# Side-chain swaps in a minibinder for ribosomal protein uL13

The target is large ribosomal subunit protein uL13 from the DPANN group.

Target sequence: MKPEKVDLVIDAKNATLGRLASYSAKRALMGKTIAIVNCNEALVVGKPKMIINEYKETRQRGGASLHGPFFPKSPERIVKRTIRGMLSYKQARGKEAFRRIKCYNEIPDEYKDAKRLAAGKEKSGKTIKLANLSKEI

Starting binder sequence: DEEKQEIFNELMLPVLFIAILMVMQLDSTEEEFLDGMYGVALAFAKDDGLEDLYTDEEFAERFNGHKAELIRIYNRMKKKKEEEEAENQ

The predicted pose of the binder on its target:
């Protein structure tokens, strides 16, 4: 049922979120269809405490929320939304590129035998796994 | 109405998280950042089944009510990013 053939399988393991999103967005704008796998292993650049504290402060300042604790965000959704933020919603090219990208926390069976491309890692700076960061917010 | 505004404010919580991450991970102008955050908000609305709750005009207007906070995040996080880069030299 429905195997999605893709042009590229990109491995998010040990890739920093910015490079992963930039690499994927560029290829999708060129017309490539993309599966990003292992999003649960993606990395975020920055000091973890600074990022977590900034979000917590922003939530408090940002307005009336029902006191729900609920922002469990799965890493594949965060990766996909970061890519969304890099692509123009006003231009058809950006909308079409976004449709070409699918994100997965692990490796779906249909891509287990596919060659996986690495997106690379930021040269320096502290990183934290996106999955660990999302647990803290 | 008030309930629709509360739902929109809750929708914006994950958008604010993506905003923080994007400023830390990427270099954007303020205009590019805000354009991207509108697309992010639309994507989250689709995920939550809210895309029919607002007309396009209502969605844009409610998002505009959050622009000042998004700009504050953009500026604060750019400053913190520059400070962190200076520490790592």

Every structure here is model-generated, and every effect on binding is predicted by scoring those interfaces, not measured.

## Round 1

Leu21Tyr/Asp35Met scores far below the starting design, which remains the parent, the design on which the next swaps are made. In the parent, binder Leu21 in helix 1 rests against target Leu17, and binder Asp35 in helix 2 meets target Tyr89. The variant cannot be placed reliably, so there are no new contacts to interpret. Tyrosine may be too bulky or polar for the leucine's site, but either swap could be responsible.

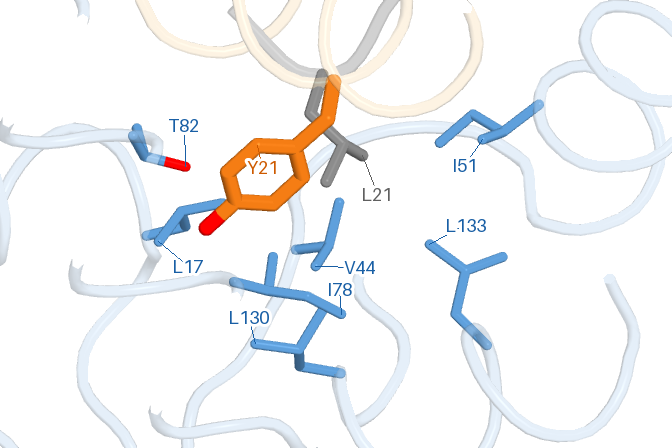
Leu21Tyr overlaid on the parent's pose, with the old side chain gray, the new one orange, and target residues including Leu17, Val44 and Ile78 blue. Here and below, any dashes link polar atoms that lie close in one sampled model; the description keeps to bonds found in a majority of the models.

## Round 2

Glu10His/Arg76His gives a predicted gain and becomes the parent. In helix 3, binder Arg76 forms a salt bridge with target Glu54 but sits near the like-charged target Arg61. His76 hydrogen-bonds to the same glutamate, plausibly with less repulsion. In helix 1, binder Glu10 lies against target Leu66, whereas His10 only grazes target Gly68 and Pro69. Binder Arg72 also gains a hydrogen bond to target Thr58. Neither swap can be credited alone.

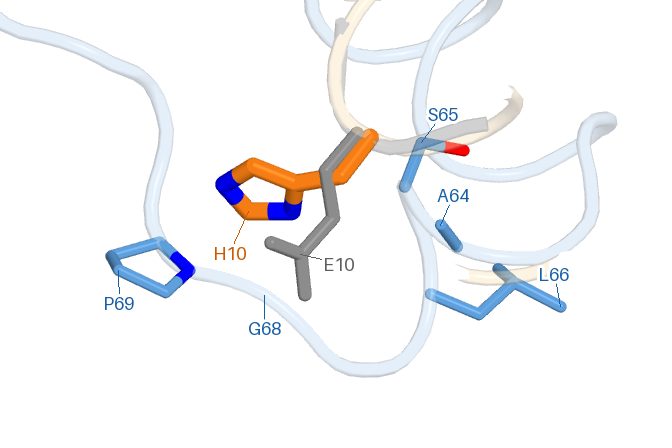
Glu10His beside target Leu66, Gly68 and Pro69.

## Round 3

Leu21Trp/Gly36Ser brings a large predicted loss and is dropped. Tryptophan keeps the contact with target Leu17 and adds target Val44, Ile78, Leu130 and Leu133. In helix 2, serine hydrogen-bonds to the backbone of target Gly85, which the glycine hardly reaches. However, binder Leu13 loses its backbone hydrogen bond to target Tyr55, and binder Met22 and Gln25 lose packing. The added bulk may push helix 1 out of position: more contacts need not mean a better fit.

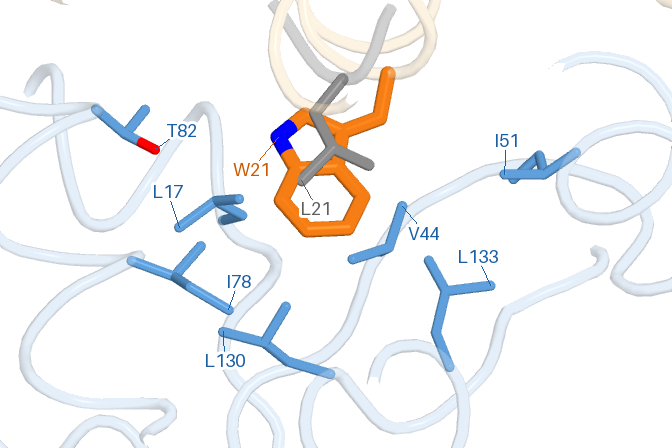
Leu21Trp among target Leu17, Val44, Ile78, Leu130 and Leu133.

## Round 4

Leu13Phe/Asp47Glu scores level with the parent, which is kept. In helix 1, phenylalanine retains leucine's contact with target Arg59 and extends to target Gly62 and Ala64. In helix 2, glutamate makes the same salt bridges as aspartate, to target Arg77 and Arg81. Both swaps preserve the character of the side chain, which may be why little changes.

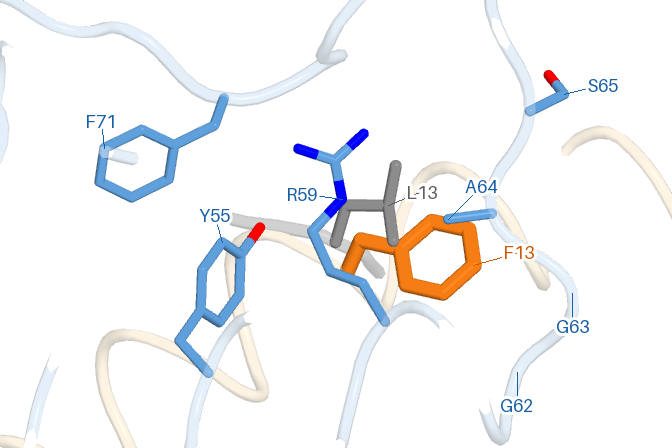
Leu13Phe with target Tyr55, Arg59, Gly62 and Ala64.

## Round 5

His10Ile leaves the prediction essentially unchanged and is not adopted. Isoleucine settles against target Phe70, replacing histidine's glancing contact with target Gly68 and Pro69. Binder Arg72 loses its hydrogen bond to target Thr58, as it also does in round 4, suggesting that this bond contributes little.

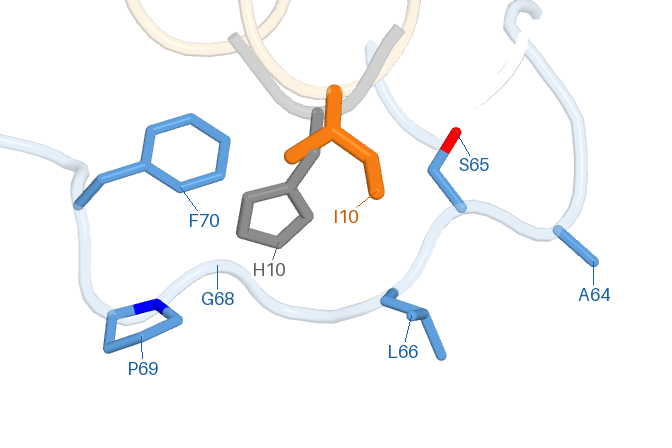
His10Ile near target Gly68, Pro69 and Phe70.

## Round 6

Ile20Met/Glu69Asp scores below the parent and is set aside. In helix 1, methionine touches target Glu54 and Tyr55, as isoleucine does. In helix 3, binder Glu69 has a salt bridge to target Arg61, while the shorter aspartate finds no lasting partner. The backbone hydrogen bond from binder Leu13 to target Tyr55 also disappears. Either the acid's reduced reach or methionine's different shape could explain the result.

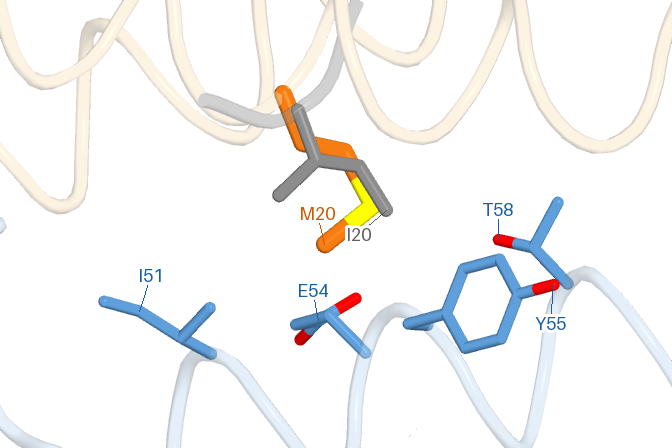
Ile20Met with target Ile51, Glu54, Tyr55 and Thr58.

## Round 7

A predicted loss follows Gly36Thr/Glu84Gln, so the parent stands. Threonine makes fuller contact with target Gly85 than glycine does. In helix 3, glutamine still touches target Lys47 but lacks glutamate's hydrogen bond to its backbone. Binder Leu13, Phe17 and Ile18 all lose interactions too. Both variants that enlarge binder Gly36 fare poorly, hinting at limited room, although neither isolates that swap.

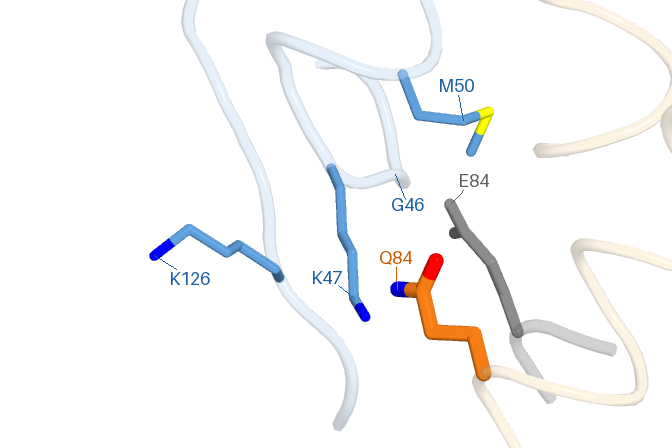
Glu84Gln near target Gly46, Lys47, Met50 and Lys126.

## Round 8

Leu16Tyr/Glu84Phe scores above the parent, and both swaps carry forward. In helix 1, tyrosine keeps leucine's contact with target Thr58. Binder Phe84 gives up the hydrogen bond to target Lys47 but spreads across target Val45, Gly46, Lys47 and Lys126. Lysines have long hydrocarbon stems that can support an aromatic ring, so this broader packing may outweigh the lost bond. The tyrosine could contribute as well.

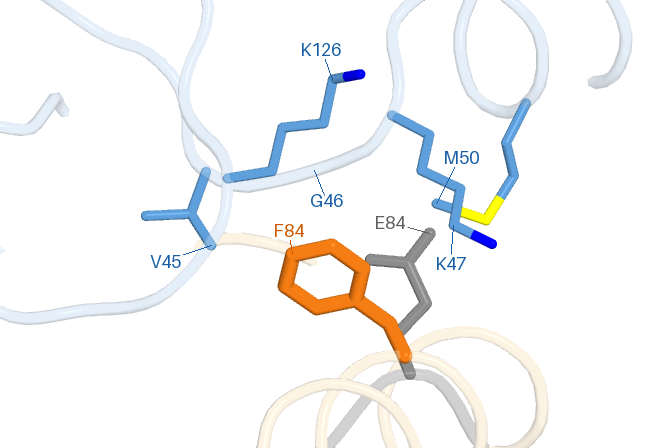
Glu84Phe with target Val45, Gly46, Lys47 and Lys126.

## Round 9

Met22Phe yields a predicted gain by itself and joins the parent. In helix 1, the methionine lies against target Thr82 and Gly85, whereas phenylalanine covers target Gly85 and Met86. Glycine has no side chain and leaves a shallow spot on a helix, which a flat, rigid ring probably fills better than a flexible chain.

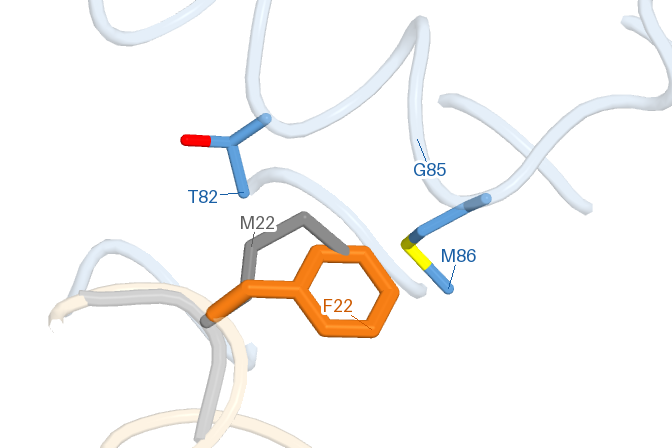
Met22Phe beside target Thr82, Gly85 and Met86.

## Round 10

With His10Asn the prediction holds steady, and histidine stays. In the current parent, binder His10 contacts target Leu66 and Phe70. Asparagine instead hydrogen-bonds to the backbone of target His67. Packing and hydrogen bonding appear to be an even trade along this target loop.

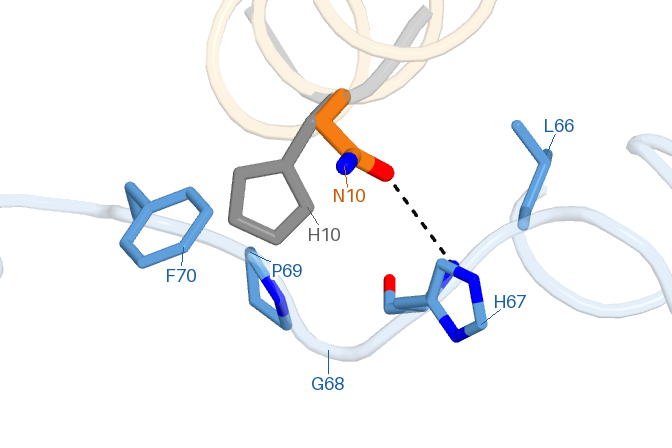
His10Asn alongside target Leu66, His67 and Phe70.

## Round 11

Asp47Glu, now on its own, scores about the same as the parent and is not retained. Either acid forms salt bridges with target Arg77 and Arg81. These long, flexible arginines can presumably adjust to an extra methylene group, so the acid's exact length seems unimportant here.

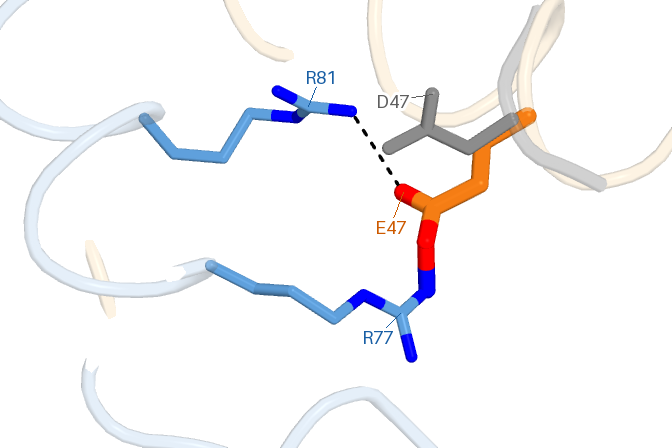
Asp47Glu with target Arg77 and Arg81.

## Round 12

Phe17Ile/Leu42Tyr produces a predicted loss and is discarded. From helix 1, binder Phe17 reaches a hydrophobic cluster of target Tyr55, Phe71, Ile78, Leu133 and Ile137. Isoleucine reaches only Tyr55 and Ile137 of that group, and binder Leu13 loses its backbone hydrogen bond. In helix 2, binder position 42 touches target Tyr89 with either side chain. An underfilled cluster is therefore the likelier cause, though the swaps are not separated.

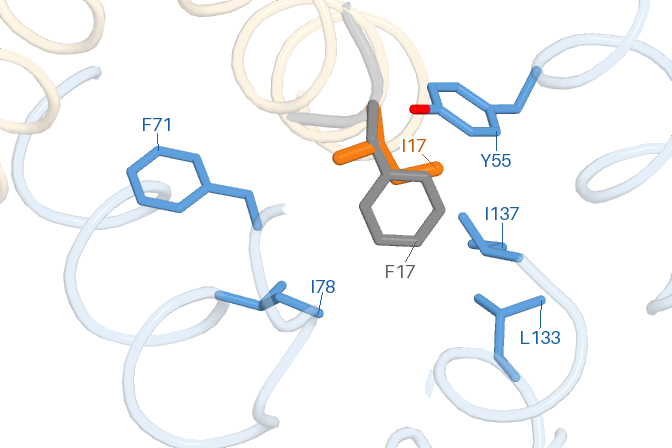
Phe17Ile among target Tyr55, Phe71, Ile78, Leu133 and Ile137.

## Round 13

His10Met/Phe17Lys scores far below the parent and goes no further. Lysine keeps contact with target Tyr55 and Phe71 but not with target Ile78, Leu133 or Ile137. Binder Leu13 also loses its hold on target Tyr55 and Arg59. Methionine touches target His67 and Phe70 in place of Leu66 and Phe70. Since binder position 10 tolerates other swaps, the probable cost is replacing a ring with a charge in hydrophobic surroundings.

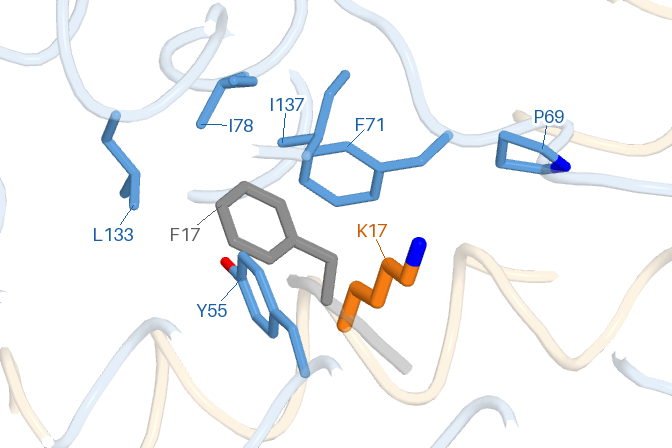
Phe17Lys with target Tyr55, Phe71, Ile78, Leu133 and Ile137.

## Round 14

Asp48Trp makes no appreciable difference to the prediction, so the parent is unchanged. Binder Asp48 in helix 2 has no consistent target partner, while tryptophan reaches target Phe70. The new contact brings no evident benefit, perhaps because touching this loop leaves much of the ring exposed to water.

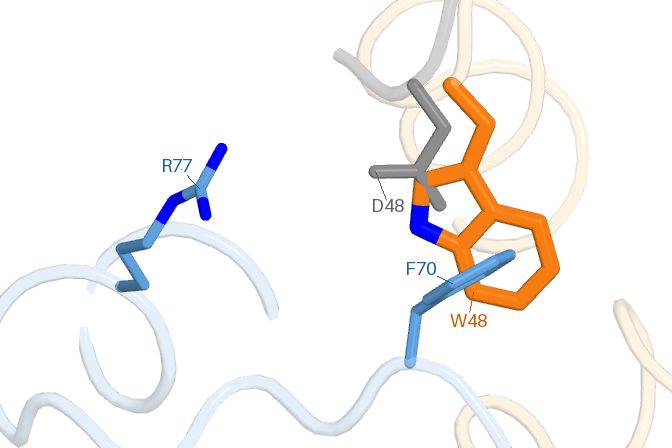
Asp48Trp near target Phe70 and Arg77.

## Round 15

Tyr38Met/Asp48His scores on a par with the parent, and neither swap is kept. In helix 2, methionine preserves tyrosine's contact with target Tyr89. Histidine, unlike aspartate, reaches target Phe70, and binder Pro14 shifts from target Phe71 to Phe70. Once again, extra contact with that loop residue seems to be worth little.

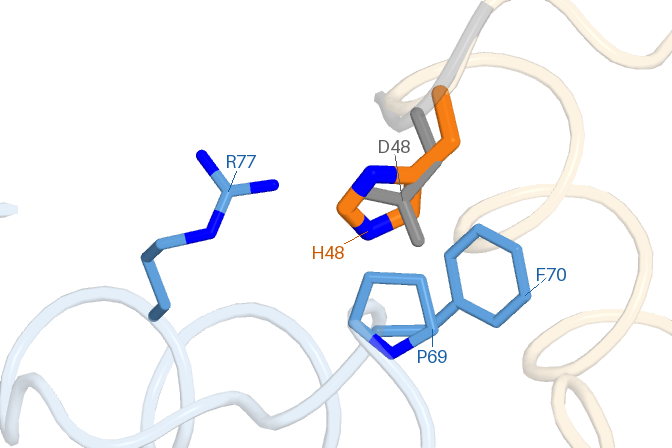
Asp48His beside target Pro69, Phe70 and Arg77.

## Round 16

The predicted effect of His10Asp/Lys80Leu is neutral, leaving the parent in place. Aspartate keeps the contact with target Phe70, exchanges target Leu66 for His67, and hydrogen-bonds to target Ser65. In helix 3, leucine rests on target Met50, whereas lysine only brushes target Met50 and Glu54. Binder Ile20 and Leu21 also pick up target Ile51. The contacts do not explain why these additions bring no gain.

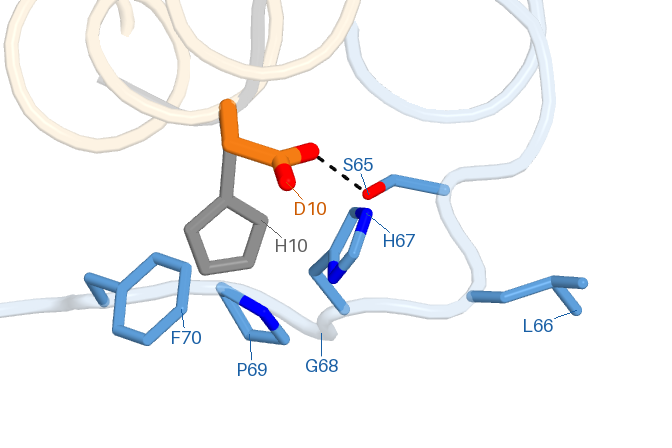
His10Asp with target Ser65, Leu66, His67 and Phe70.

## Round 17

Phe44Gln/His76Arg scores above the parent and replaces it. In helix 2, binder Phe44 lies against target Pro72 and Arg81. Glutamine lets go of the proline but adds a hydrogen bond to the arginine. Binder Arg76 turns histidine's hydrogen bond with target Glu54 into salt bridges with target Glu54 and Glu57, without its earlier close approach to target Arg61.

This reverses a swap from round 2, yet both rounds are predicted gains. The accompanying swaps may be responsible, or arginine's value may depend on its surroundings.

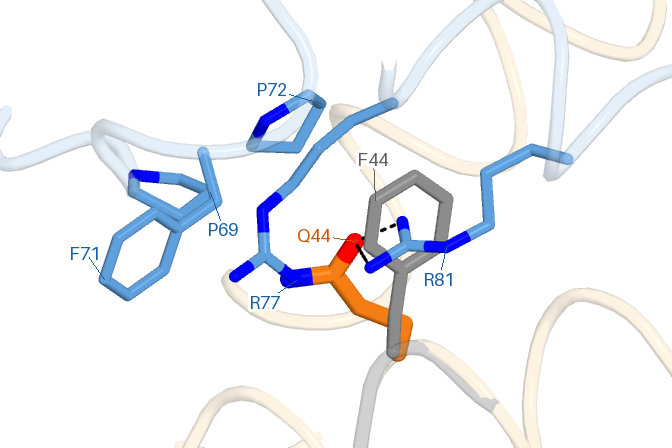
Phe44Gln near target Pro72, Arg77 and Arg81.

## Round 18

Ile18Tyr/Gln44Tyr ends in a large predicted loss and is rejected. In helix 1, binder Ile18 fits against target Ile78 and Arg81. Tyrosine there leaves target Ile78, reaches target Phe71, and hydrogen-bonds to target Arg81 and Thr82. Binder Tyr44 regains target Pro72 but lacks glutamine's hydrogen bond. Meanwhile, binder Phe17 loses target Ile78 and Leu133, and binder Leu13 loses its backbone hydrogen bond. As in round 3, added bulk may displace the hydrophobic core.

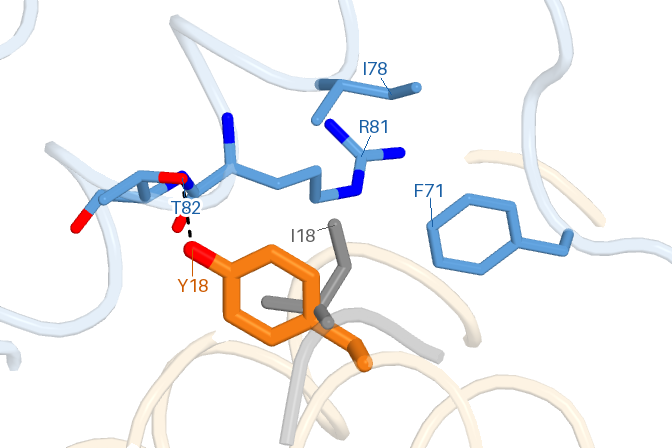
Ile18Tyr among target Phe71, Ile78, Arg81 and Thr82.

## The resulting design

The best design comes from round 17 and scores far above the start, with a confidently predicted interface. It carries Glu10His/Leu16Tyr/Met22Phe/Phe44Gln/Glu84Phe, with binder position 76 back at arginine.

Final binder sequence: DEEKQEIFNHLMLPVYFIAILFVMQLDSTEEEFLDGMYGVALAQAKDDGLEDLYTDEEFAERFNGHKAELIRIYNRMKKKKEEFEAENQ

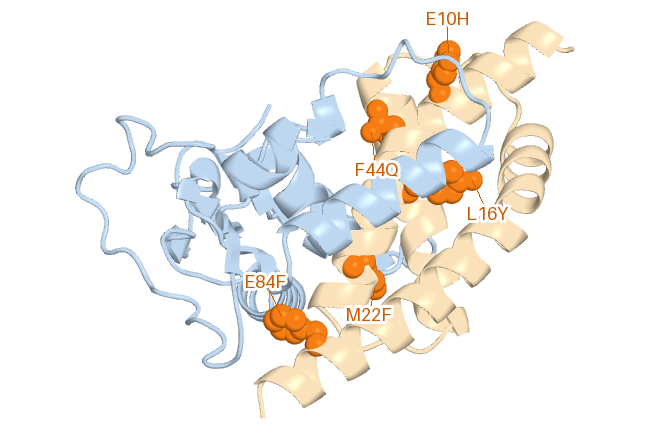
The whole final complex, with the target pale blue, the binder pale orange, and side chains that differ from the start as orange spheres.

## What this target wants from a binder

The predictions favor a closely fitted hydrophobic face on binder helix 1. They prefer phenylalanine at position 17, facing target Tyr55, Ile78, Leu133 and Ile137, with medium-sized aliphatic residues at binder positions 18, 20 and 21. Phenylalanine at binder position 22, over target Gly85 and Met86, is the only predicted gain traced to a single swap. A ring at binder position 84, near target Val45 and Lys47, also looks favorable, though it is tested only alongside binder Tyr16.

Around this core, the models favor complementary polar groups: either acid at binder position 47 for target Arg77 and Arg81, and a hydrogen-bonding or positive residue at binder position 76 for target Glu54. Paired swaps also tentatively support binder Gln44 facing target Arg81 and binder Glu69 facing target Arg61. Binder positions 10 and 48 accept varied side chains with little predicted effect.

The predictions disfavor variants with a smaller or charged residue at binder position 17, large rings at 18 or 21, and possibly anything larger than glycine at 36, though all this evidence comes from paired swaps. Every predicted loss with an interpretable pose also lacks the backbone hydrogen bond between binder Leu13 and target Tyr55, which suggests avoiding new contacts that come at the price of unseating helix 1.